Reshaping a minibinder against a T9SS type A sorting domain

The target was a T9SS type A sorting domain-containing protein from an Aerophobetes bacterium: MRADLKVGLPAVAPALESLIVYPNPFKAAAGHSYITFEALTKEVTIRIFTLSGELVRKVELPFQYSWNWDLKNEQGEDVARGIYLYLVTNEAGEMRRGKIAVL

The starting design was an 86-residue minibinder: QKLTEEKLDKVLFYAALYFEYIEDNDLSFETVEKKLKEVLKKIFGNIDDDEAEKLAQILIELFKKYAGNENKFYREMMKILKKVIQ

The predicted pose of the binder on its target:
Amino acid sequence: MRADLKVGLPAVAPALESLIVYPNPFKAAAGHSYITFEALTKEVTIRIFTLSGELVRKVELPFQYSWNWDLKNEQGEDVARGIYLYLVTNEAGEMRRGKIAVL
Amino acid sequence: QKLTEEKLDKVLFYAALYFEYIEDNDLSFETVEKKLKEVLKKIFGNIDDDEAEKLAQILIELFKKYAGNENKFYREMMKILKKVIQ
């Protein structure tokens, strides 16, 4: 549930407006290992697509402040270099979208 | 259940992609309406040309109405899609 929560700190963010997705671009050559989705609320769904519409990864996170994408698709294979679209939604009816570059 | 989720995933993708193209001035609303109509026919499979056109027009109208308010747009779009997704 919590990674570094203390008493009095929220276990998740109160809203998706603070969502940060990094590093962007992702550079394996620079030693990057994950793309982090941080400042998540409760009951989040994260969807990652290729720009052609292929669903690369989908996760449902009931109560988690952050999630690390290991750059693998649903089959556990490394994704190709390219631009990906992410979509982060929650049960409160919030949505954030953006692009990430995988180099 | 999974099939319904798959259709939702696809509609969310194409809405996000094509509305980004509008925001970037890469495509017109008219062009996006035509593209949305075609993908909605493929996604749902059981809707005809007129039904797909009406749904595409509704999504375009929601995007125009709630420009700058992504949360409100998303909530209203989900209300409509829940009625369409079997």
């Amino acid at each position: 549930m919590r990674a570094d929560l203390k008493v009095g700190l929220p276990a998740v963010a109160p809203a998706l407006e603070s969502l940060i997705v990094y590093p962007n671009p992702f550079k394996a050559a620079a030693g990057h290992s994950y793309i982090t989705f941080e400042a998540l609320t409760k009951e989040v769904t994260i969807r990652i697509f290729t720009l052609s519409g292929e669903l690369v990864r989908k996760v449902e996170l009931p109560f988690q402040y952050s999630w690390n994408w290991d750059l693998k698709n649903e089959q556990g294979e490394d994704v190709a270099r390219g631009i990906y679209l992410y979509l982060v939604t929650n049960e409160a009816g919030e949505m954030r979208r953006g692009k990430i570059a995988v180099l | 259940q999974k099939l319904t989720e798959e259709k939702l995933d696809k509609v969310l993708f194409y809405a996000a992609l094509y509305f980004e193209y509008i925001e970037d001035n890469d495509l017109s609303f008219e062009t996006v309406e035509k593209k949305l109509k075609e993908v909605l026919k493929k996604i749902f499979g059981n809707i005809d040309d007129d039904e797909a056109e009406k749904l595409a027009q509704i999504l375009i109208e929601l995007f125009k109405k709630y420009a700058g308010n992504e949360n409100k747009f998303y909530r209203e779009m989900m209300k409509i899609l829940k009625k369409v997704i079997q």

The site spanned several target strands and their loops. Nonpolar Phe49, Leu85, Leu87 and Met95 lay among positively charged Arg47, Lys58, Arg97 and Lys99. The binder's helix 1 reached from target Lys58 to Lys99, while helix 4 met the stretch from target Gly93 to Arg97. All structures and changes in binding described here were computed, and none was measured experimentally. Each step applied one or more swaps to the current lead, the best design up to that point.

Step 1 made A15V+E23D in helix 1. Binder Ala15 had no steady target contact, and Glu23 formed a salt bridge with target Arg97. The pair scored above the start and became the current lead. Val15 also stayed clear of the target, Asp23 kept the bridge, and binder Glu20 stopped packing against target Lys99. These contacts did not explain the gain, and neither swap could be credited alone.

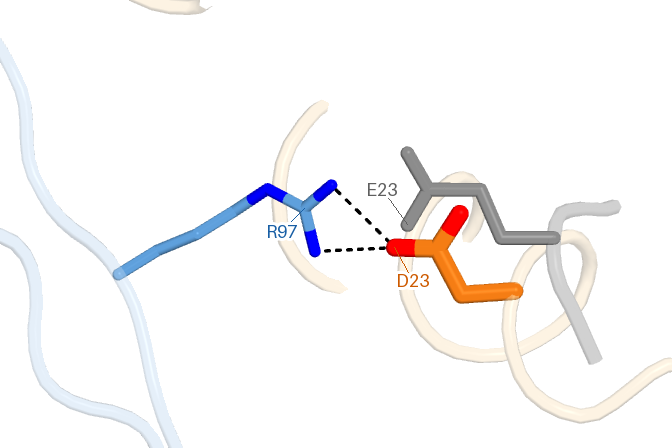
The E23D swap is shown with the old side chain in gray, the new one in orange and target Arg97 in blue. In every panel, a dashed line is a polar contact in that particular model; a bond that most other predictions lack is treated as absent in the text.

Step 2 tried E5Q in helix 1, where binder Glu5 only grazed target Lys58. The prediction was about level, so the lead stood. Gln5 formed a hydrogen bond to the same lysine, suggesting that a neutral polar group served as well as a charge here.

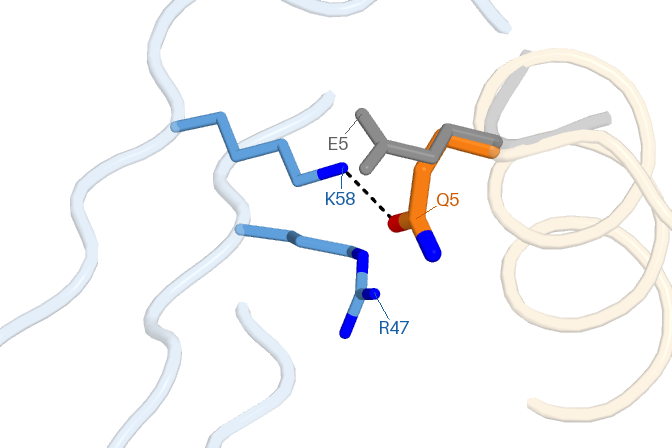
E5Q is shown with target Arg47 and Lys58.

Step 3 combined F13T+E70L. In helix 1, binder Phe13 lay against target Phe49, Leu51, Ser52, Gly53 and Leu85. In helix 4, Glu70 rested on target Met95 and Arg97 and paired with the arginine's charge. The variant scored below the lead and was dropped. Thr13 reached only Phe49 and Gly53, and Leu70 merely brushed target Met95 and Arg96. Binder Leu12 also lost target Arg47 and Leu87, although nearby residues gained contacts. Losing the broad aromatic ring was a plausible cause, but this step could not separate the swaps.

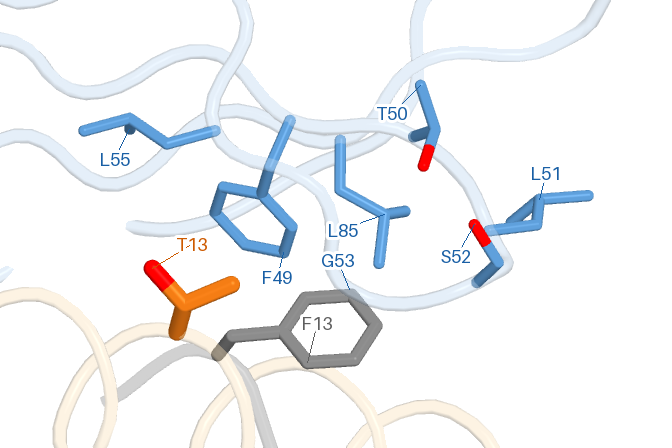
F13T is shown with target Phe49, Leu51, Ser52, Gly53 and Leu85.

Step 4 introduced A16V in helix 1, where binder Ala16 scarcely reached target Arg97. It came out ahead in the prediction, and the current lead now carried A15V+A16V+E23D. Val16 nestled against target Leu85, Leu87 and Arg97, while binder Glu70 lost touch with target Met95. Valine's extra methyl groups probably filled space over the leucines, burying nonpolar surface that alanine could not reach.

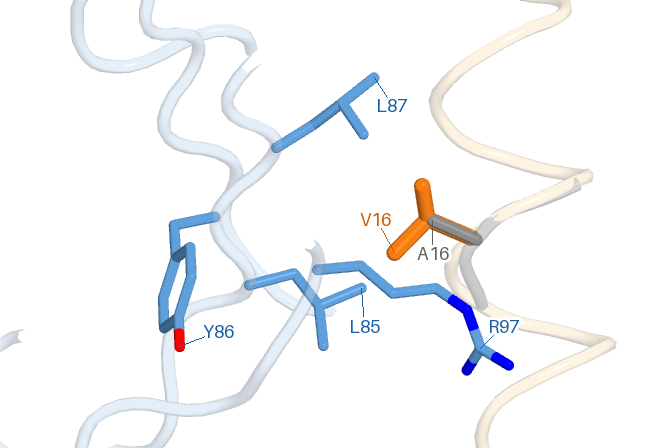
A16V is shown with target Leu85, Tyr86, Leu87 and Arg97.

Step 5 made F19E+Y74S. Binder Phe19 in helix 1 skimmed target Arg97, whereas Tyr74 in helix 4 covered target Thr89, Gly93, Glu94 and Met95. The result fell far below the lead. Glu19 gained a salt bridge to Arg97, and Ser74 touched Met95 and hydrogen-bonded to the Gly93 backbone. These new polar links apparently could not make up for removing the aromatic rings, though each swap's share remained unknown.

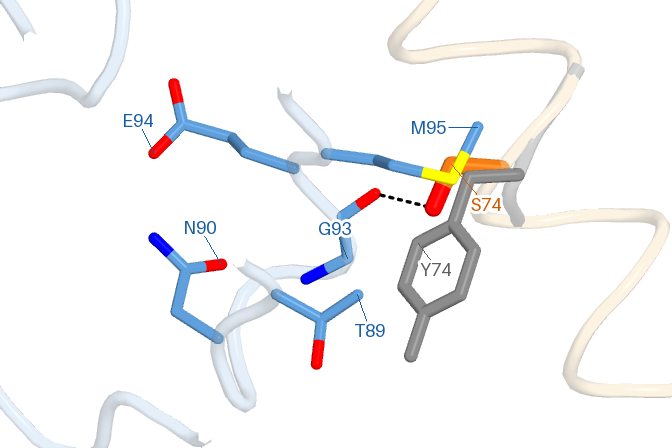
Y74S is shown with target Thr89, Gly93, Glu94 and Met95.

Step 6, E70D, shortened the binder glutamate that leaned on target Arg97 and formed a salt bridge with it. The design scored about the same and was not kept. Asp70 preserved the bridge and packed against target Met95, so side-chain length seemed to matter little here.

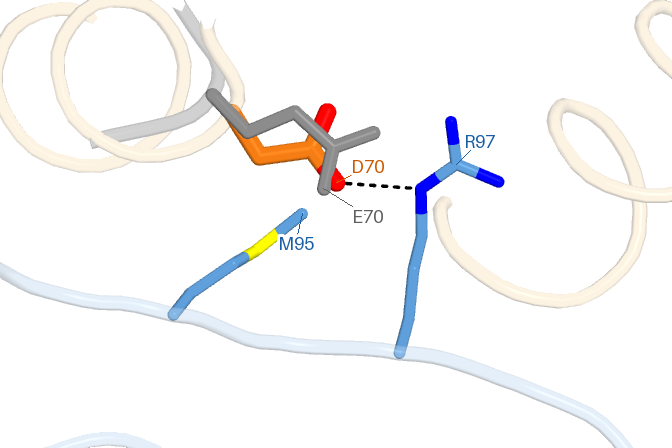
E70D is shown with target Met95 and Arg97.

Step 7 applied E20L in helix 1, where binder Glu20 also had a salt bridge to target Arg97. This came out behind in the prediction. Leu20 settled against target Leu85 and Arg97, and binder Phe73 lost its contact with target Met95. Nonpolar packing was probably a poor exchange for a carboxylate beside the positive arginine.

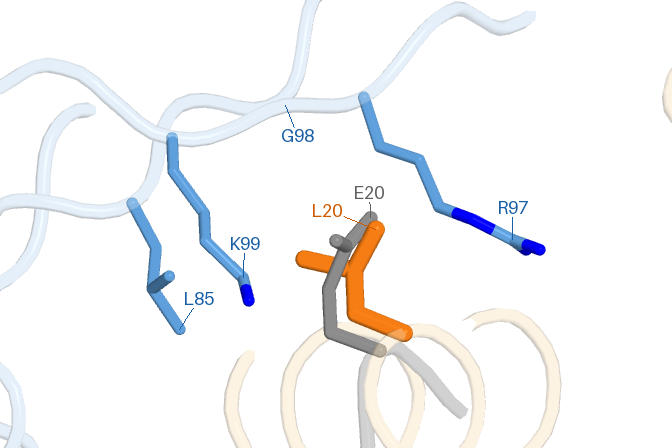
E20L is shown with target Leu85, Arg97, Gly98 and Lys99.

Step 8 made Y74R, replacing the binder ring that lay across target Thr89 and Gly93 to Met95. It scored far below the current lead. The binder could not be placed reliably, so no new contacts could be read. Together with the serine variant, this suggested that the patch favored a broad, flat ring over a small polar or long charged side chain.

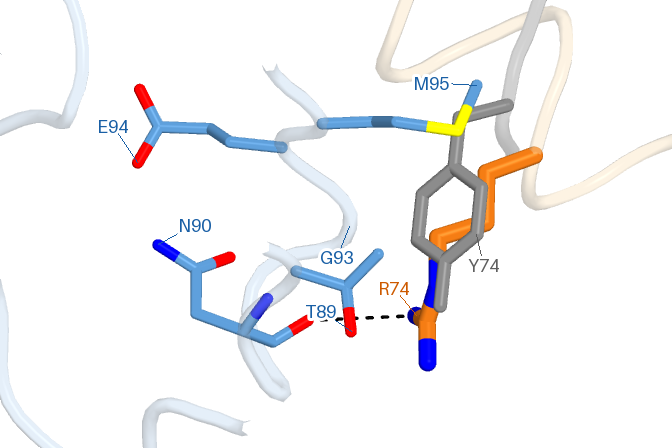
Y74R is shown with target Thr89, Gly93, Glu94 and Met95.

Step 9 tried F13L, at the binder ring spanning target Phe49, Leu85 and the loop from Leu51 to Gly53. The prediction put it behind the lead. Like threonine, Leu13 retained only Phe49 and Gly53. Binder Val16 also lost target Leu85, although binder Leu17 picked up Leu51. Being hydrophobic was apparently insufficient without the reach and shape of phenylalanine.

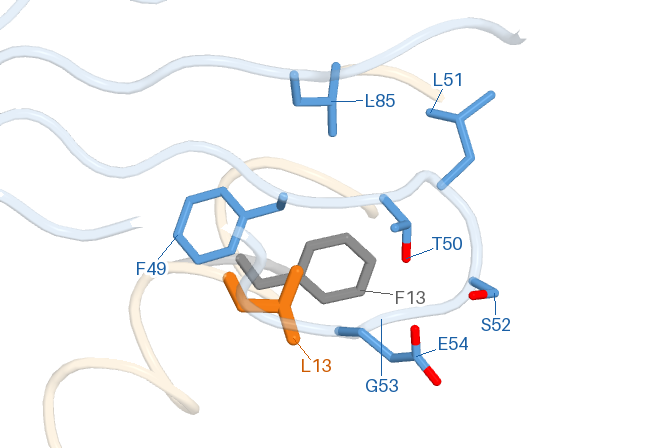
F13L is shown with target Phe49, Leu51, Ser52, Gly53 and Leu85.

Step 10 joined E20L+E70D, altering binder glutamates that each paired with target Arg97. The combination scored below the lead. Asp70 kept its salt bridge, while Leu20 touched only target Leu85, which binder Val16 no longer contacted. Given the earlier single swaps, the missing charge at position 20 was the likelier cause.

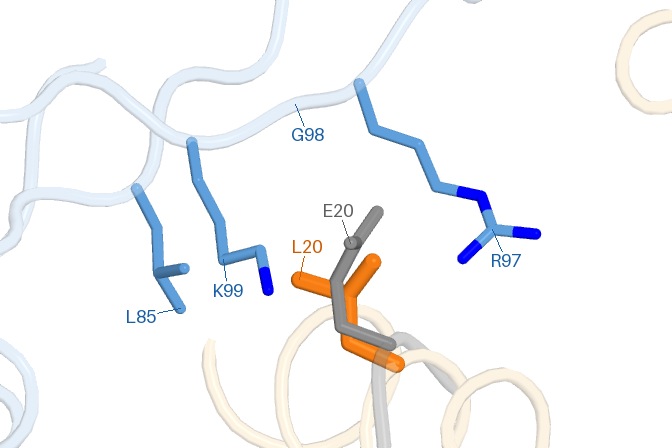
The E20L swap of this pair is shown with target Leu85, Arg97 and Lys99.

Step 11 made E20L+N71D. Binder Glu20 bridged to target Arg97, while Asn71 in helix 4 rested on target Glu94 and hydrogen-bonded to Arg96 and the Met95 backbone. This pair came out far behind in the prediction. Leu20 lay against Arg97. Asp71 kept the backbone bond and gained a salt bridge to Arg96, but put its negative charge close to that of Glu94. Because E20L alone had cost less, N71D appeared to add to the loss, perhaps through this repulsion.

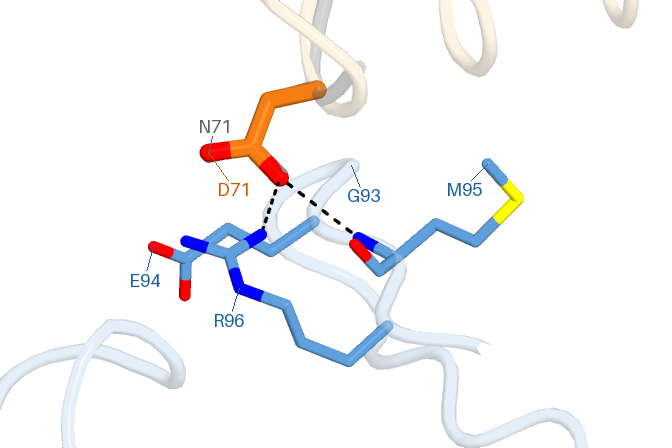
N71D is shown with target Gly93, Glu94, Met95 and Arg96.

Step 12 introduced D23Y, where binder Asp23 formed a salt bridge with target Arg97. It scored below the current lead. Tyr23 hardly met the arginine, and other contacts vanished: binder Leu17 with target Leu85, binder Asp24 with target Lys99, and binder Phe73 with target Met95. An acid probably suited this position better than a bulky neutral ring, since both glutamate and aspartate had made the bridge.

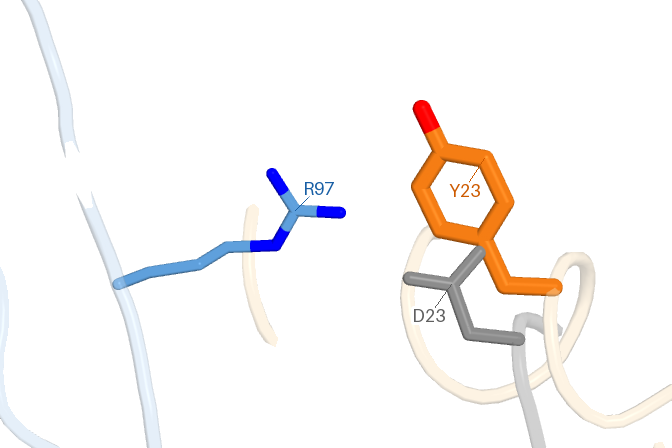
D23Y is shown with target Arg97.

Step 13 enlarged neighboring residues with L12Y+F13W. Binder Leu12 sat against target Arg47 and Leu87, and Phe13 covered target Phe49, Leu85 and the Leu51 to Gly53 loop. The design scored far below the lead and gave no trustworthy bound arrangement. The larger rings may have crowded this face of the helix, but either swap or both could have been responsible.

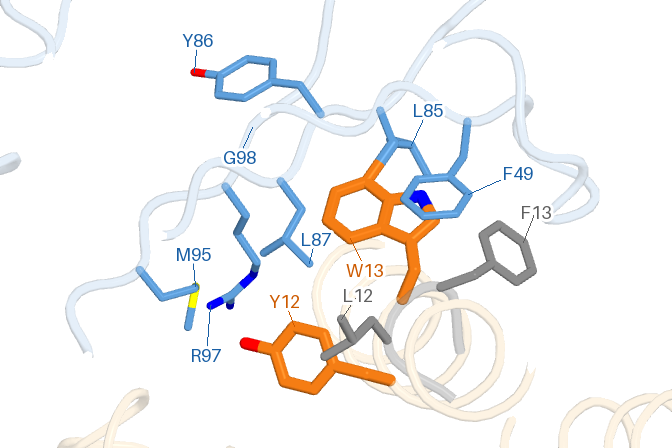
L12Y+F13W is shown with target Phe49, Leu85, Leu87, Met95 and Arg97.

Step 14 placed D26L in a binder loop, where Asp26 had no lasting contact with the target. The prediction was essentially unchanged, and the lead stayed. Leu26 made no steady contact either, as expected of a position outside the interface.

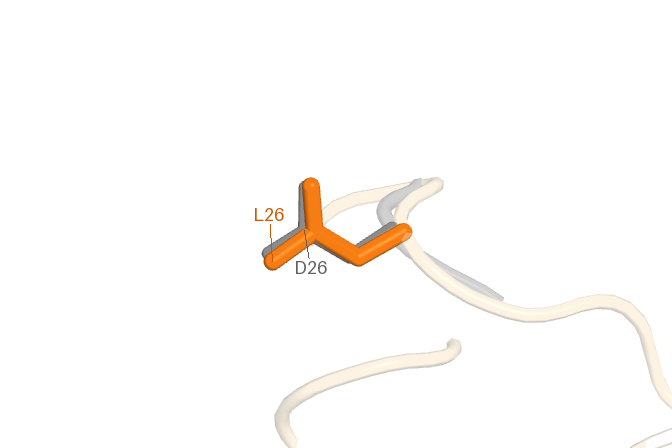
D26L is shown with no target residue near enough to draw.

Step 15 tried F19W, where binder Phe19 lightly touched target Arg97. It finished about even with the lead and was not adopted. Trp19 pressed against target Met95 and Arg97, and binder Glu20 gained a salt bridge to target Lys99, but binder Phe73 lost Met95. The gains and the loss may have offset each other.

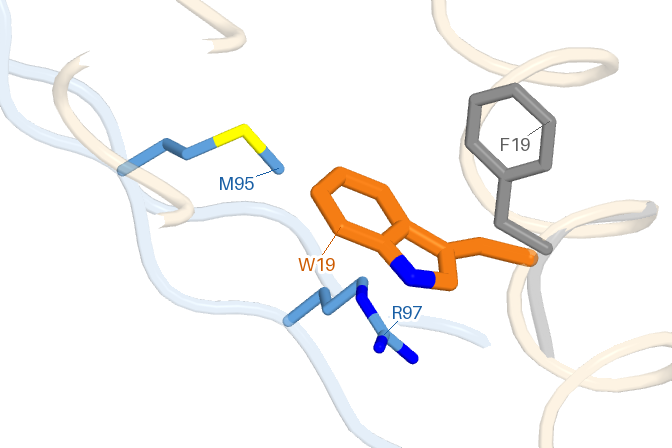
F19W is shown with target Met95 and Arg97.

Step 16 made E70P, replacing the binder glutamate that packed and paired with target Arg97. The variant scored roughly level, leaving the lead in place. Pro70 only brushed target Met95 and Arg96, so this salt bridge appeared dispensable, perhaps because binder Glu20 and Asp23 still engaged the arginine. That also pointed toward F13T as the main cost in step 3.

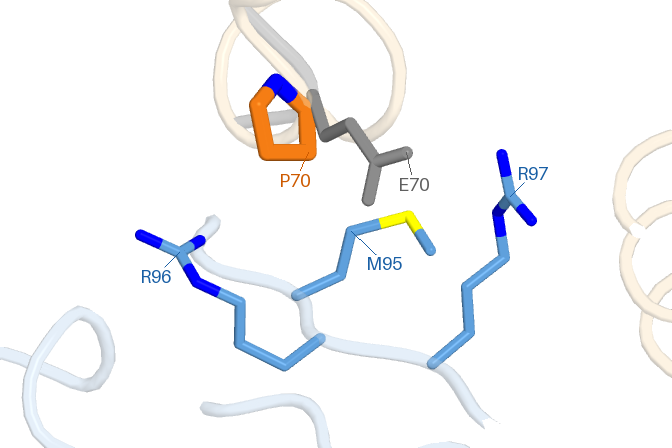
E70P is shown with target Met95, Arg96 and Arg97.

Step 17 repeated E5Q, now with Val16 present and binder Glu5 still just within reach of target Lys58. The prediction was again a near tie, and the swap was left out. Gln5 hydrogen-bonded to Lys58 as before, consistent with a tolerant position at the edge of the site.

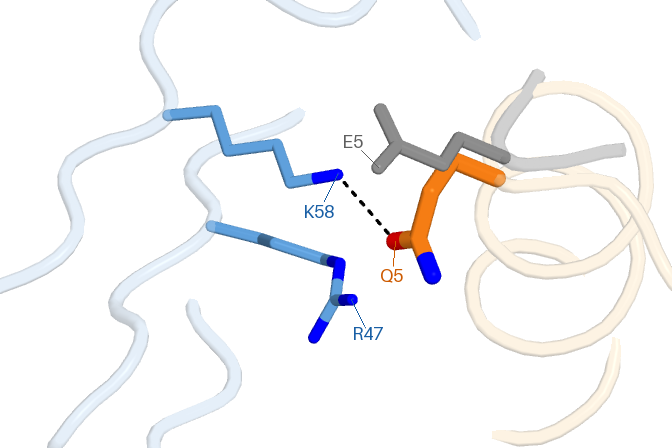
The repeated E5Q swap is shown with target Arg47 and Lys58.

Step 18 applied L17F in helix 1, where binder Leu17 rested on target Leu85. It came out behind the lead in the prediction. Phe17 reached target Phe49, Leu85 and Arg97, but binder Phe13 lost target Leu51, binder Val16 traded Leu85 for target Met95, and binder Asp23 lost its salt bridge. The larger ring probably won its contacts by displacing well-placed neighbors.

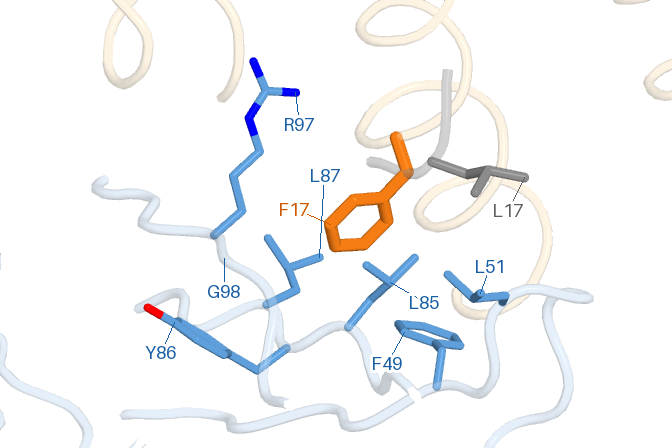
L17F is shown with target Phe49, Leu51, Leu85 and Arg97.

The best design overall carried A15V+A16V+E23D, scored far above the start and had a confidently predicted interface: QKLTEEKLDKVLFYVVLYFEYIDDNDLSFETVEKKLKEVLKKIFGNIDDDEAEKLAQILIELFKKYAGNENKFYREMMKILKKVIQ

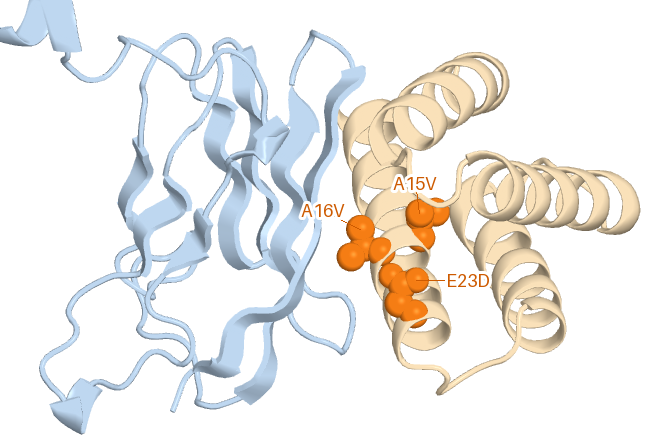
The final complex is shown with the target in pale blue, the binder in pale orange and the side chains changed from the start as orange spheres.

Against this target, the predictions favored a closely fitted nonpolar face on helix 1. Binder Phe13 covered target Phe49 and the adjoining loop, while Leu12, Val16 and Leu17 covered the patch formed by target Leu85 and Leu87. Modest growth from alanine to valine helped at position 16. Beside this face, acids were preferred at binder positions 20 and 23, facing target Arg97. Binder Asp9 paired with target Arg47 and Lys58, and binder Asp24 with target Lys99, although neither was varied. On helix 4, the predictions favored the ring of Tyr74 over target Thr89 and Gly93 to Met95, and neutral, hydrogen-bonding Asn71 beside target Glu94.

Binder positions 5, 19, 26 and 70 tolerated the single swaps tried without a predicted gain. The predictions argued against shrinking Phe13, replacing Tyr74 with a small or charged residue, removing the acids at 20 or 23, adding bulk at 17 or at 12 and 13 together, and probably placing a negative charge at 71.